User: The target is a DUF4440 domain-containing protein from Alphaproteobacteria, possibly just one domain of it: MTQSSHLATLSDLNHNYVRSVDQADVKWFDQHLAQDFMNINPDGSRLDRAGFLAQIGRGSVVKEIREHDVKIRLLGDYAVIHARTSYQKPDGTEGAGWYTDDWQLRPEGWRCVSAHVSRS

The starting design is an 88-residue minibinder: METPLQRTARIYVEESNRARAARAAGDLELVREAARRAARAILENREDFPPTLATERLKTISEDELASALERLWENGDDGLELFYNGI

Predicted complex (target, then binder):
Amino acid sequence: MTQSSHLATLSDLNHNYVRSVDQADVKWFDQHLAQDFMNINPDGSRLDRAGFLAQIGRGSVVKEIREHDVKIRLLGDYAVIHARTSYQKPDGTEGAGWYTDDWQLRPEGWRCVSAHVSRS
Amino acid sequence: METPLQRTARIYVEESNRARAARAAGDLELVREAARRAARAILENREDFPPTLATERLKTISEDELASALERLWENGDDGLELFYNGI
Repeated sequence: MTQSSHLATLSDLNHNYVRSVDQADVKWFDQHLAQDFMNINPDGSRLDRAGFLAQIGRGSVVKEIREHDVKIRLLGDYAVIHARTSYQKPDGTEGAGWYTDDWQLRPEGWRCVSAHVSRS
Repeated sequence: METPLQRTARIYVEESNRARAARAAGDLELVREAARRAARAILENREDFPPTLATERLKTISEDELASALERLWENGDDGLELFYNGI
């Protein structure tokens, strides 16, 4: 696949990541997270793949999650995605966050290997 | 259909709003009662929370201890909602 084809694929994966959090789409994550995936939460705690899938399955308590200011850095068979989130908190007020996700091109396609979320 | 975690978050917000109104009215007993109901809802559904450093404490904290923590948290202007969504 060409560089522009990879960028289009990664852009679509990034959008589907955000959609899948919003929609509790555990199956999508089971298909796109690497087996050694690790998530780092804003409080410094960590979730492995199984913990993250379980968290997604519990449903989102925030609504209308949207990604903004998406930057995709394609580094050969590795990519880094930076973005900002917006969402509606359970009390109706606005929330925001920032994330950096790492993707690797594997024989089965692009897989997310790391996610790091920050807030404020 | 609301998941248990989503339902717990809704109850939490309702009680935090009740506590805010009670505090504005100077009714500290109603603040305490709202904090206890919020704490109970959290603890009854503790297994539905994301497994974070904060939620690890839910395994051992008593309802009274959590209610007191919520009262202090709300008094300091912290909404406490990060307990519910520590992943994006």

Where does it sit?

Expert: The binder's first helix and C-terminal helix meet the target loops carrying V61 and P90. Binder residues 48 to 53 run past target R58, Q55, L47 and S45, and the binder's tail reaches target N41, D43 and V21. All structures and binding changes here are computed, and none is confirmed by measurement. Each trial is compared with the parent sequence, the best design up to that point.

User: Y85A: good idea or bad idea for binding?

Expert: Bad idea; predicted binding drops sharply. Binder Y85, in the C-terminal helix, nestles against target V61, V62, Y87 and R119. Alanine reaches none of these and only grazes target Q55, while binder A9, L81 and N86 also lose contacts. The ring probably anchors this end of the interface.

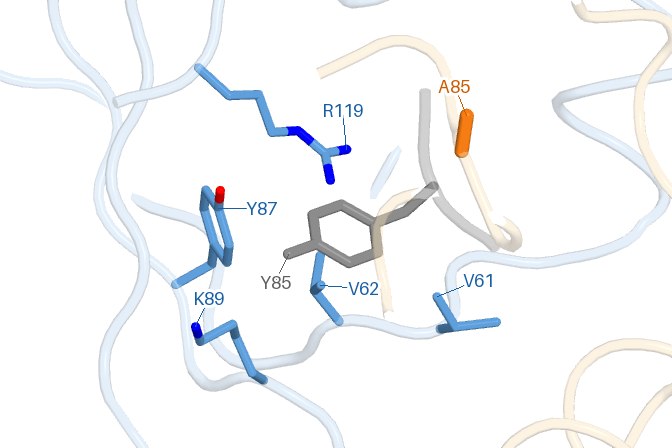
Y85A beside target V61, V62, Y87, K89 and R119, with the old side chain gray, the new one orange and target residues blue. Dashes in these pictures mark polar contacts in a single prediction; the description keeps to bonds found in a majority of the models.

User: Is P50S a favourable change?

Expert: No, it is predicted to be unfavourable. Binder P50 is a loop residue resting against target Q55. Serine keeps that contact and adds a hydrogen bond to target R58, though binder A9 loses target P90. Proline's rigidity may be worth more than the new bond.

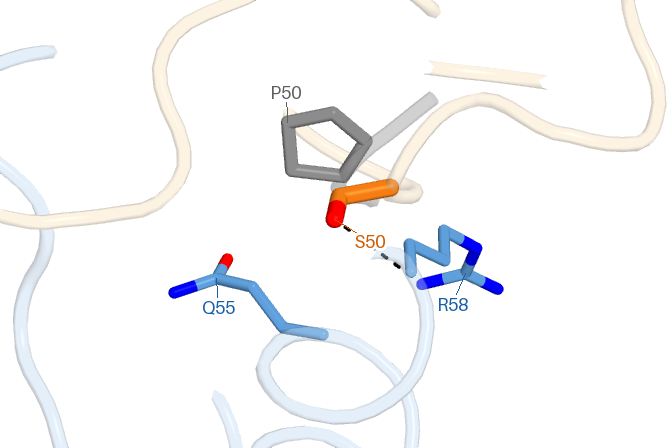
P50S with target Q55 and R58.

User: If I introduce N86D, does binding go down?

Expert: No, predicted binding goes up. In the binder's tail, N86 touches target N41 and hydrogen-bonds to D43. Aspartate keeps N41 and trades the D43 bond for a backbone hydrogen bond to target R119, while binder I88 gains target V62. A negative charge may suit the nearby arginine. N86D joins the parent sequence.

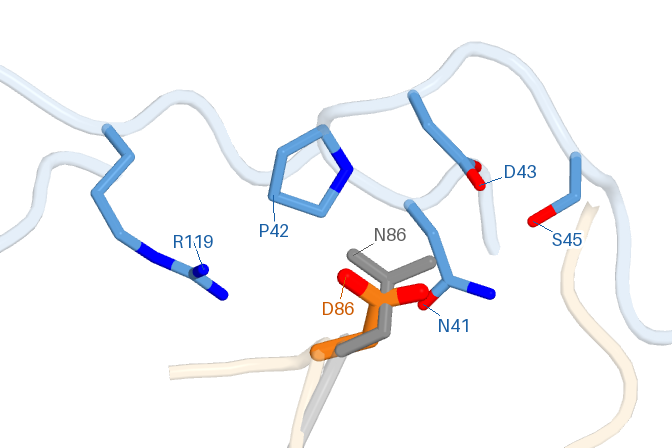
N86D among target N41, P42, D43, S45 and R119.

User: Predict the consequence of Q6E for target engagement.

Expert: Weaker engagement is expected. Binder Q6, in the first helix, hydrogen-bonds to the backbone of target S60. Glutamate instead touches target V61 and forms a salt bridge with K63, while binder T3 loses target R58 and binder A9 loses V61. The new charge pair apparently cannot make up for unseating the helix.

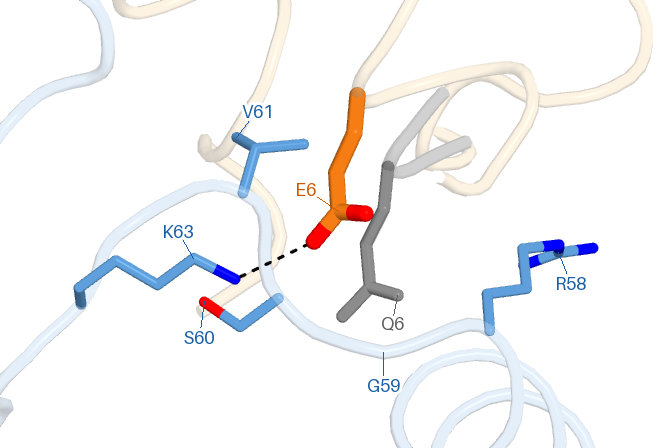
Q6E near target R58, S60, V61 and K63.

User: Does the binder bind better with E82D?

Expert: No, about the same in the predictions. Binder E82, in the C-terminal helix, only brushes target R119. Aspartate makes a salt bridge with it, but the backbone hydrogen bonds from binder D86 to R119 and binder I88 to target T85 disappear. Gain and loss may cancel, and E82 stays.

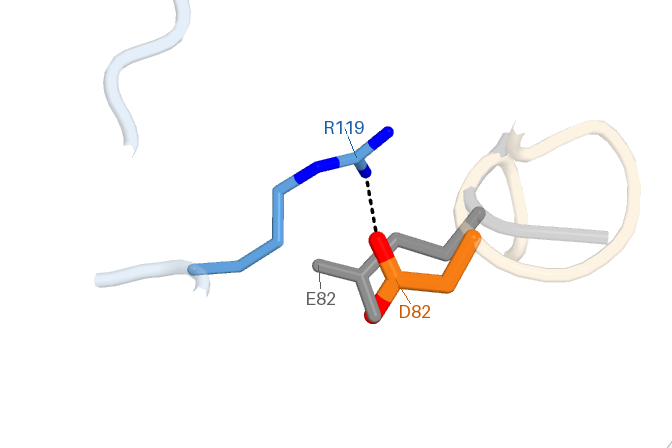
E82D with target R119.

User: Does T52Y represent an improvement?

Expert: No, a predicted regression. Binder T52 sits in a loop, lightly touching target N41, D43 and S45. Tyrosine settles against N41, but binder D86 loses its backbone bond to target R119. The ring may crowd the tail, which also uses N41.

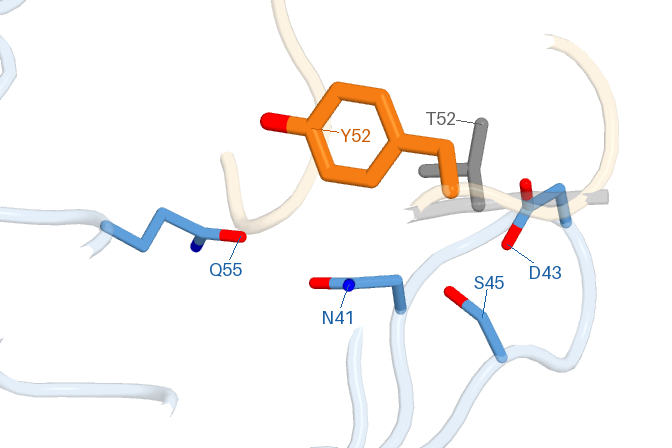
T52Y beside target N41, D43, S45 and Q55.

User: Is L5V a good idea or a bad one?

Expert: A bad one; modelled binding falls. Binder L5, early in the first helix, lies against target V61. Valine keeps V61 and adds target R58, so the contacts do not explain the drop. Valine's lower helix propensity is one possibility.

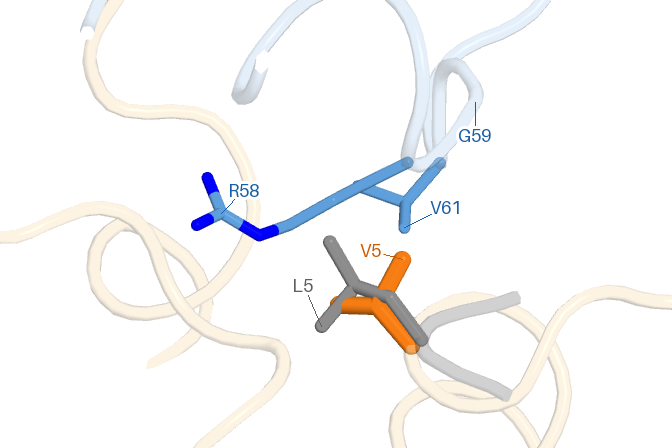
L5V with target R58, G59 and V61.

User: Would F84W be favourable?

Expert: No, it is predicted to be strongly unfavourable. Binder F84, in the C-terminal helix, presses against target V61, whereas tryptophan hardly reaches it. Binder Y85 gains a backbone bond to target R119, but D86 loses its own, and I88 leaves target V62. The larger ring probably fits poorly and shifts the tail.

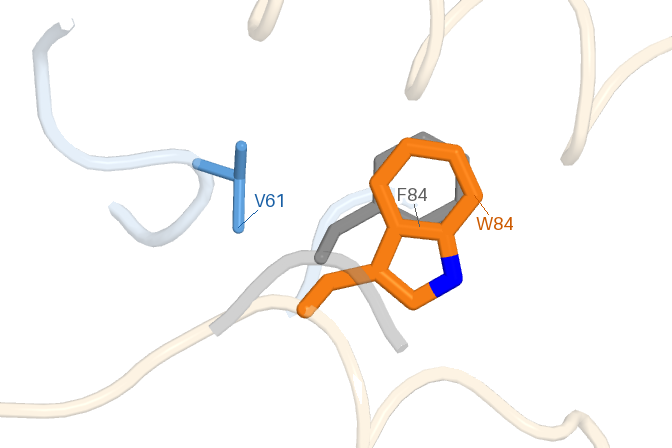
F84W with target V61.

User: If I introduce D48E/K59Y, does binding drop?

Expert: No, it is predicted to rise. At the end of the binder's second helix, D48 makes a backbone hydrogen bond to target R58, and the longer glutamate forms a salt bridge with it instead. Position 59, in the third helix, has no lasting target contact as lysine or tyrosine. The salt bridge is a plausible cause, but neither substitution is tested alone. Both enter the parent sequence.

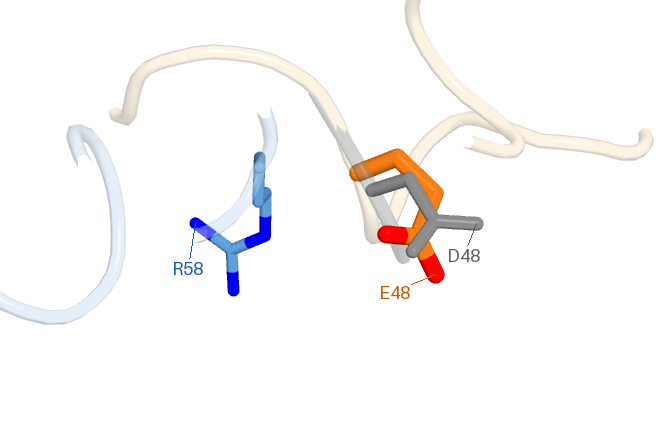
D48E with target R58.

User: What should A9G do to target engagement?

Expert: Much weaker engagement is expected. The methyl group of binder A9, in the first helix, tucks against target V61 and P90. Glycine holds neither, and binder E82 and D86 lose target R119 and N41, respectively. Removing the methyl probably leaves a gap and may loosen the helix.

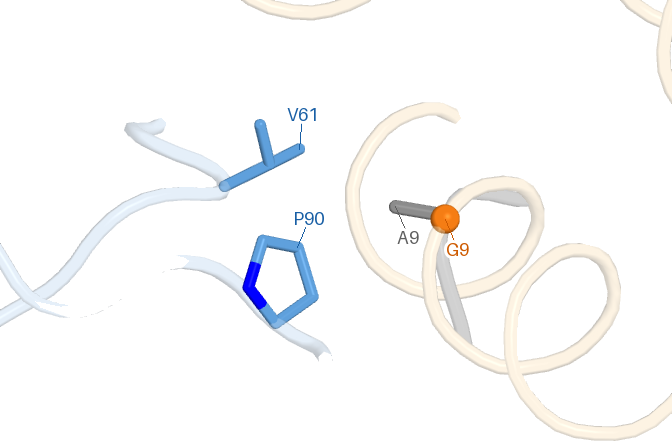
A9G beside target V61 and P90.

User: Does the binder bind better with Y85R?

Expert: No, far worse by prediction. In the parent sequence, binder Y85 contacts target V61, V62, Y87 and R119, with a backbone bond to R119 as well. Arginine yields no reliable binding arrangement, so its contacts cannot be described. Together with Y85A, this suggests the site needs the aromatic ring, beyond simply a large side chain.

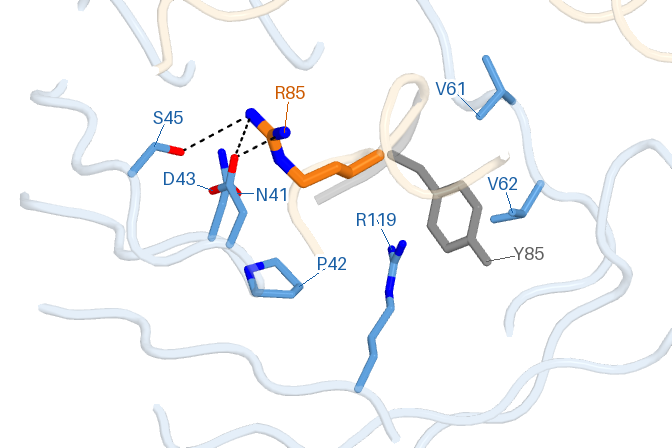
Y85R near target N41, D43, V61, V62 and R119.

User: Is L5F/P51K an improvement?

Expert: No, a large predicted regression. Binder F5 keeps leucine's contact with target V61 and adds R58. Binder P51 rests on target L47, but lysine finds no steady partner. The surrounding loop rearranges: binder P50 moves from target Q55 to R58, and E48 swaps its salt bridge for a backbone bond. Losing the proline may be responsible, but the substitutions cannot be separated.

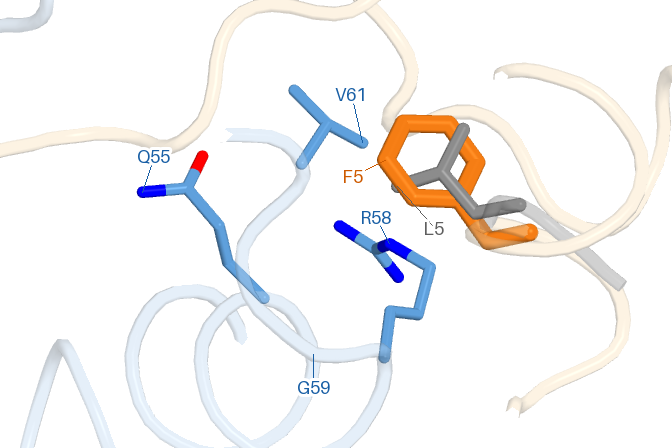
L5F with target Q55, R58, G59 and V61.

User: And V13A, good idea or bad?

Expert: Bad; computed binding drops steeply. Binder V13, in the first helix, meets target P90 and D91. Alanine still touches both, although binder E48 loses its salt bridge with target R58 and binder L53 loses side-chain contact with D43. The local contacts explain little, but the smaller side chain may fill the space less well.

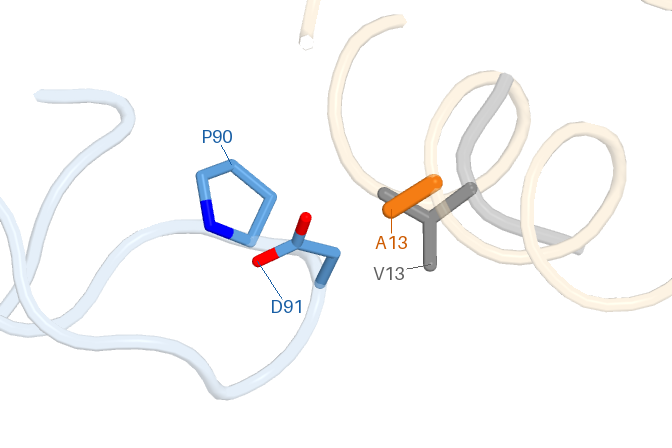
V13A with target P90 and D91.

User: Is L53Y favourable for binding?

Expert: Yes, it is predicted to be favourable. Binder L53, in the third helix, touches target D43 and makes a backbone hydrogen bond to it. Tyrosine keeps both and spreads over target G44 and S45. Binder T52 gains target N41, though E82 loses its salt bridge with R119. A flat ring probably suits the surface that the glycine leaves open. L53Y joins the parent sequence.

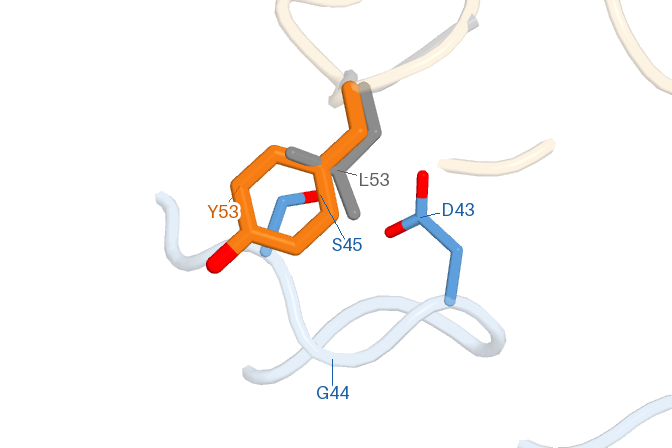
L53Y beside target D43, G44 and S45.

User: If I introduce V13L, does binding go down?

Expert: Yes, predicted binding falls a long way. Valine fits against target P90 and D91, whereas leucine gives no dependable model of the complex. Since alanine also fares badly, binder position 13 seems to need a close match in size and shape.

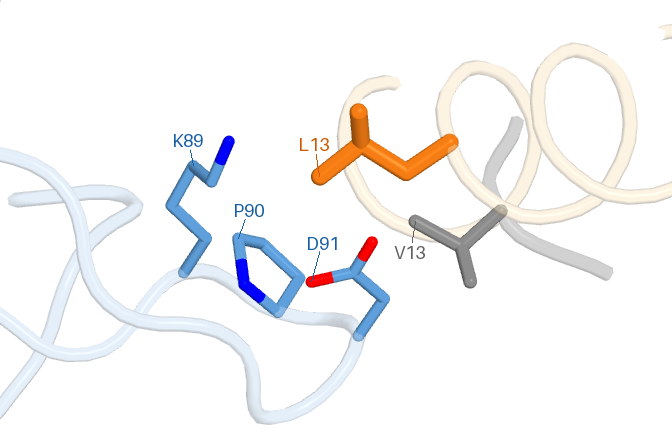
V13L near target K89, P90 and D91.

User: Predict the consequence of L5V in the current parent sequence.

Expert: Weaker engagement is expected again. Binder V5 touches target R58 as well as V61, as before, and this time binder T52 loses target N41. The repeat suggests a preference for leucine that the local contacts do not capture.

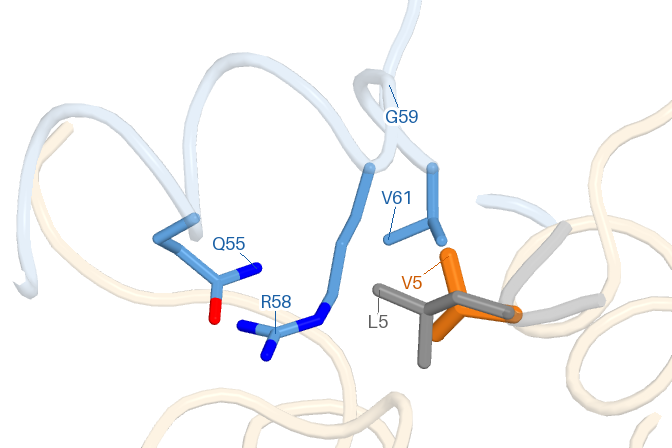
L5V with target Q55, R58, G59 and V61.

User: Does Q6H make the binder bind better?

Expert: No, much worse in the predictions. Histidine keeps glutamine's hydrogen bond to the target S60 backbone and adds contact with V61. Yet binder T3 loses target R58 and binder A9 loses V61, just as with Q6E. Glutamine seems to make its bond while leaving its neighbours properly seated.

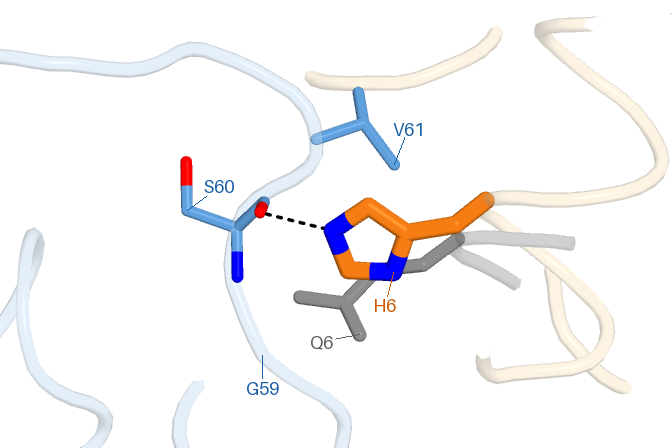
Q6H beside target G59, S60 and V61.

User: Does A9V/E48W represent an improvement?

Expert: No, a modelled regression. Binder V9 keeps alanine's contacts with target V61 and P90, while W48 lies against target R58 without glutamate's salt bridge. Binder F49 and I88 gain contacts, but F84 loses target V61 and T52 loses N41. Crowding around V61 or the missing charge pair could be responsible; this trial cannot tell which.

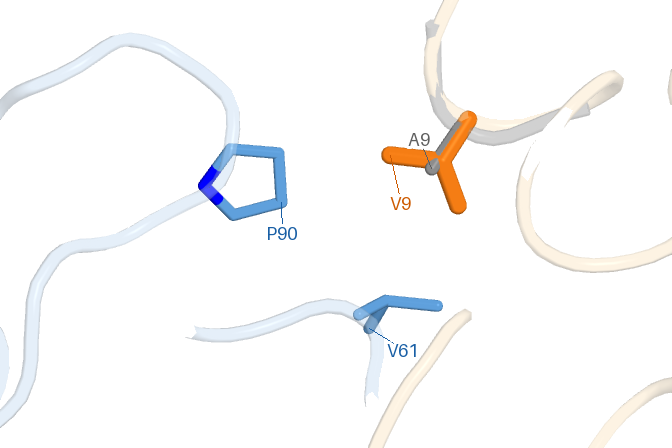
A9V with target V61 and P90.

User: L81M: good idea or bad idea?

Expert: Bad idea; predicted binding declines. Binder L81, in the C-terminal helix, covers target K89, P90 and D91, while methionine keeps only P90. Branched leucine probably matches this loop better than a slender, flexible chain does.

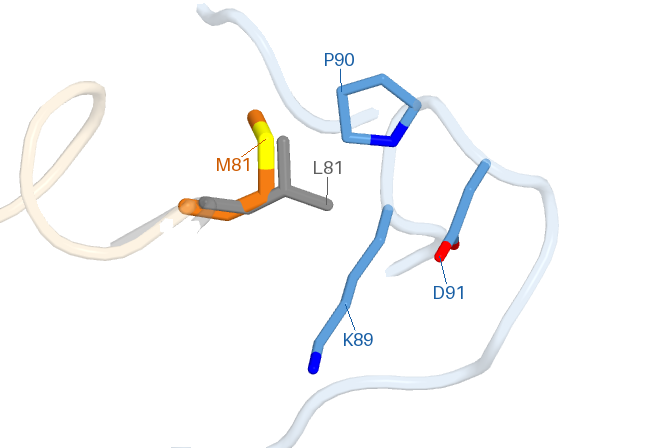
L81M beside target K89, P90 and D91.

User: Which design is best overall?

Expert: The one carrying D48E/L53Y/K59Y/N86D. It is predicted to bind far better than the start, and its interface is modelled with confidence.

Its sequence is: METPLQRTARIYVEESNRARAARAAGDLELVREAARRAARAILENREEFPPTYATERLYTISEDELASALERLWENGDDGLELFYDGI

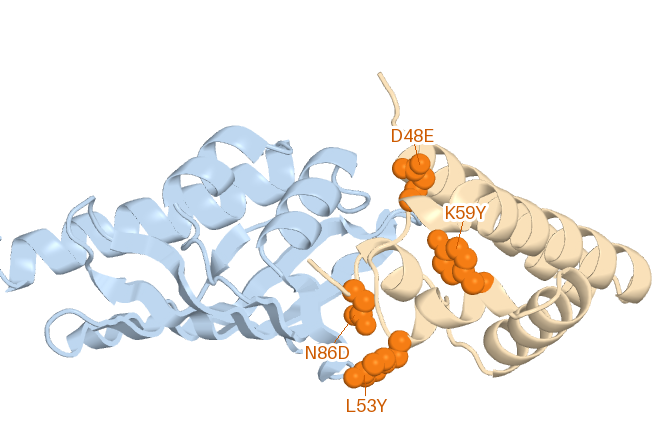
The final complex, with the target pale blue, the binder pale orange and side chains that differ from the start as orange spheres.

User: So what does this target want from a binder?

Expert: The predictions favour closely fitted, mostly nonpolar side chains around target V61 and P90. On the binder, that means leucine at 5 and 81, alanine at 9, valine at 13, phenylalanine at 84 and tyrosine at 85, with glutamine at 6 bonding to the target S60 backbone.

Around that core, they favour proline at binder position 50, tyrosine at 53 over target D43 to S45, and aspartate at 86, which ends up against target P42. Glutamate at 48 pairs with target R58, although its predicted benefit is seen only together with Y59. Binder P51 rests on target L47 and I88 on V21, F52, Q55 and I56, but neither is tested alone.

The predictions argue against shrinking binder positions 9, 13 or 85, enlarging 13, 52 or 84, and putting arginine at 85. They also caution against choosing a substitution just for a new hydrogen bond or salt bridge, since at positions 6, 50 and 82 such gains come with losses elsewhere and no predicted benefit.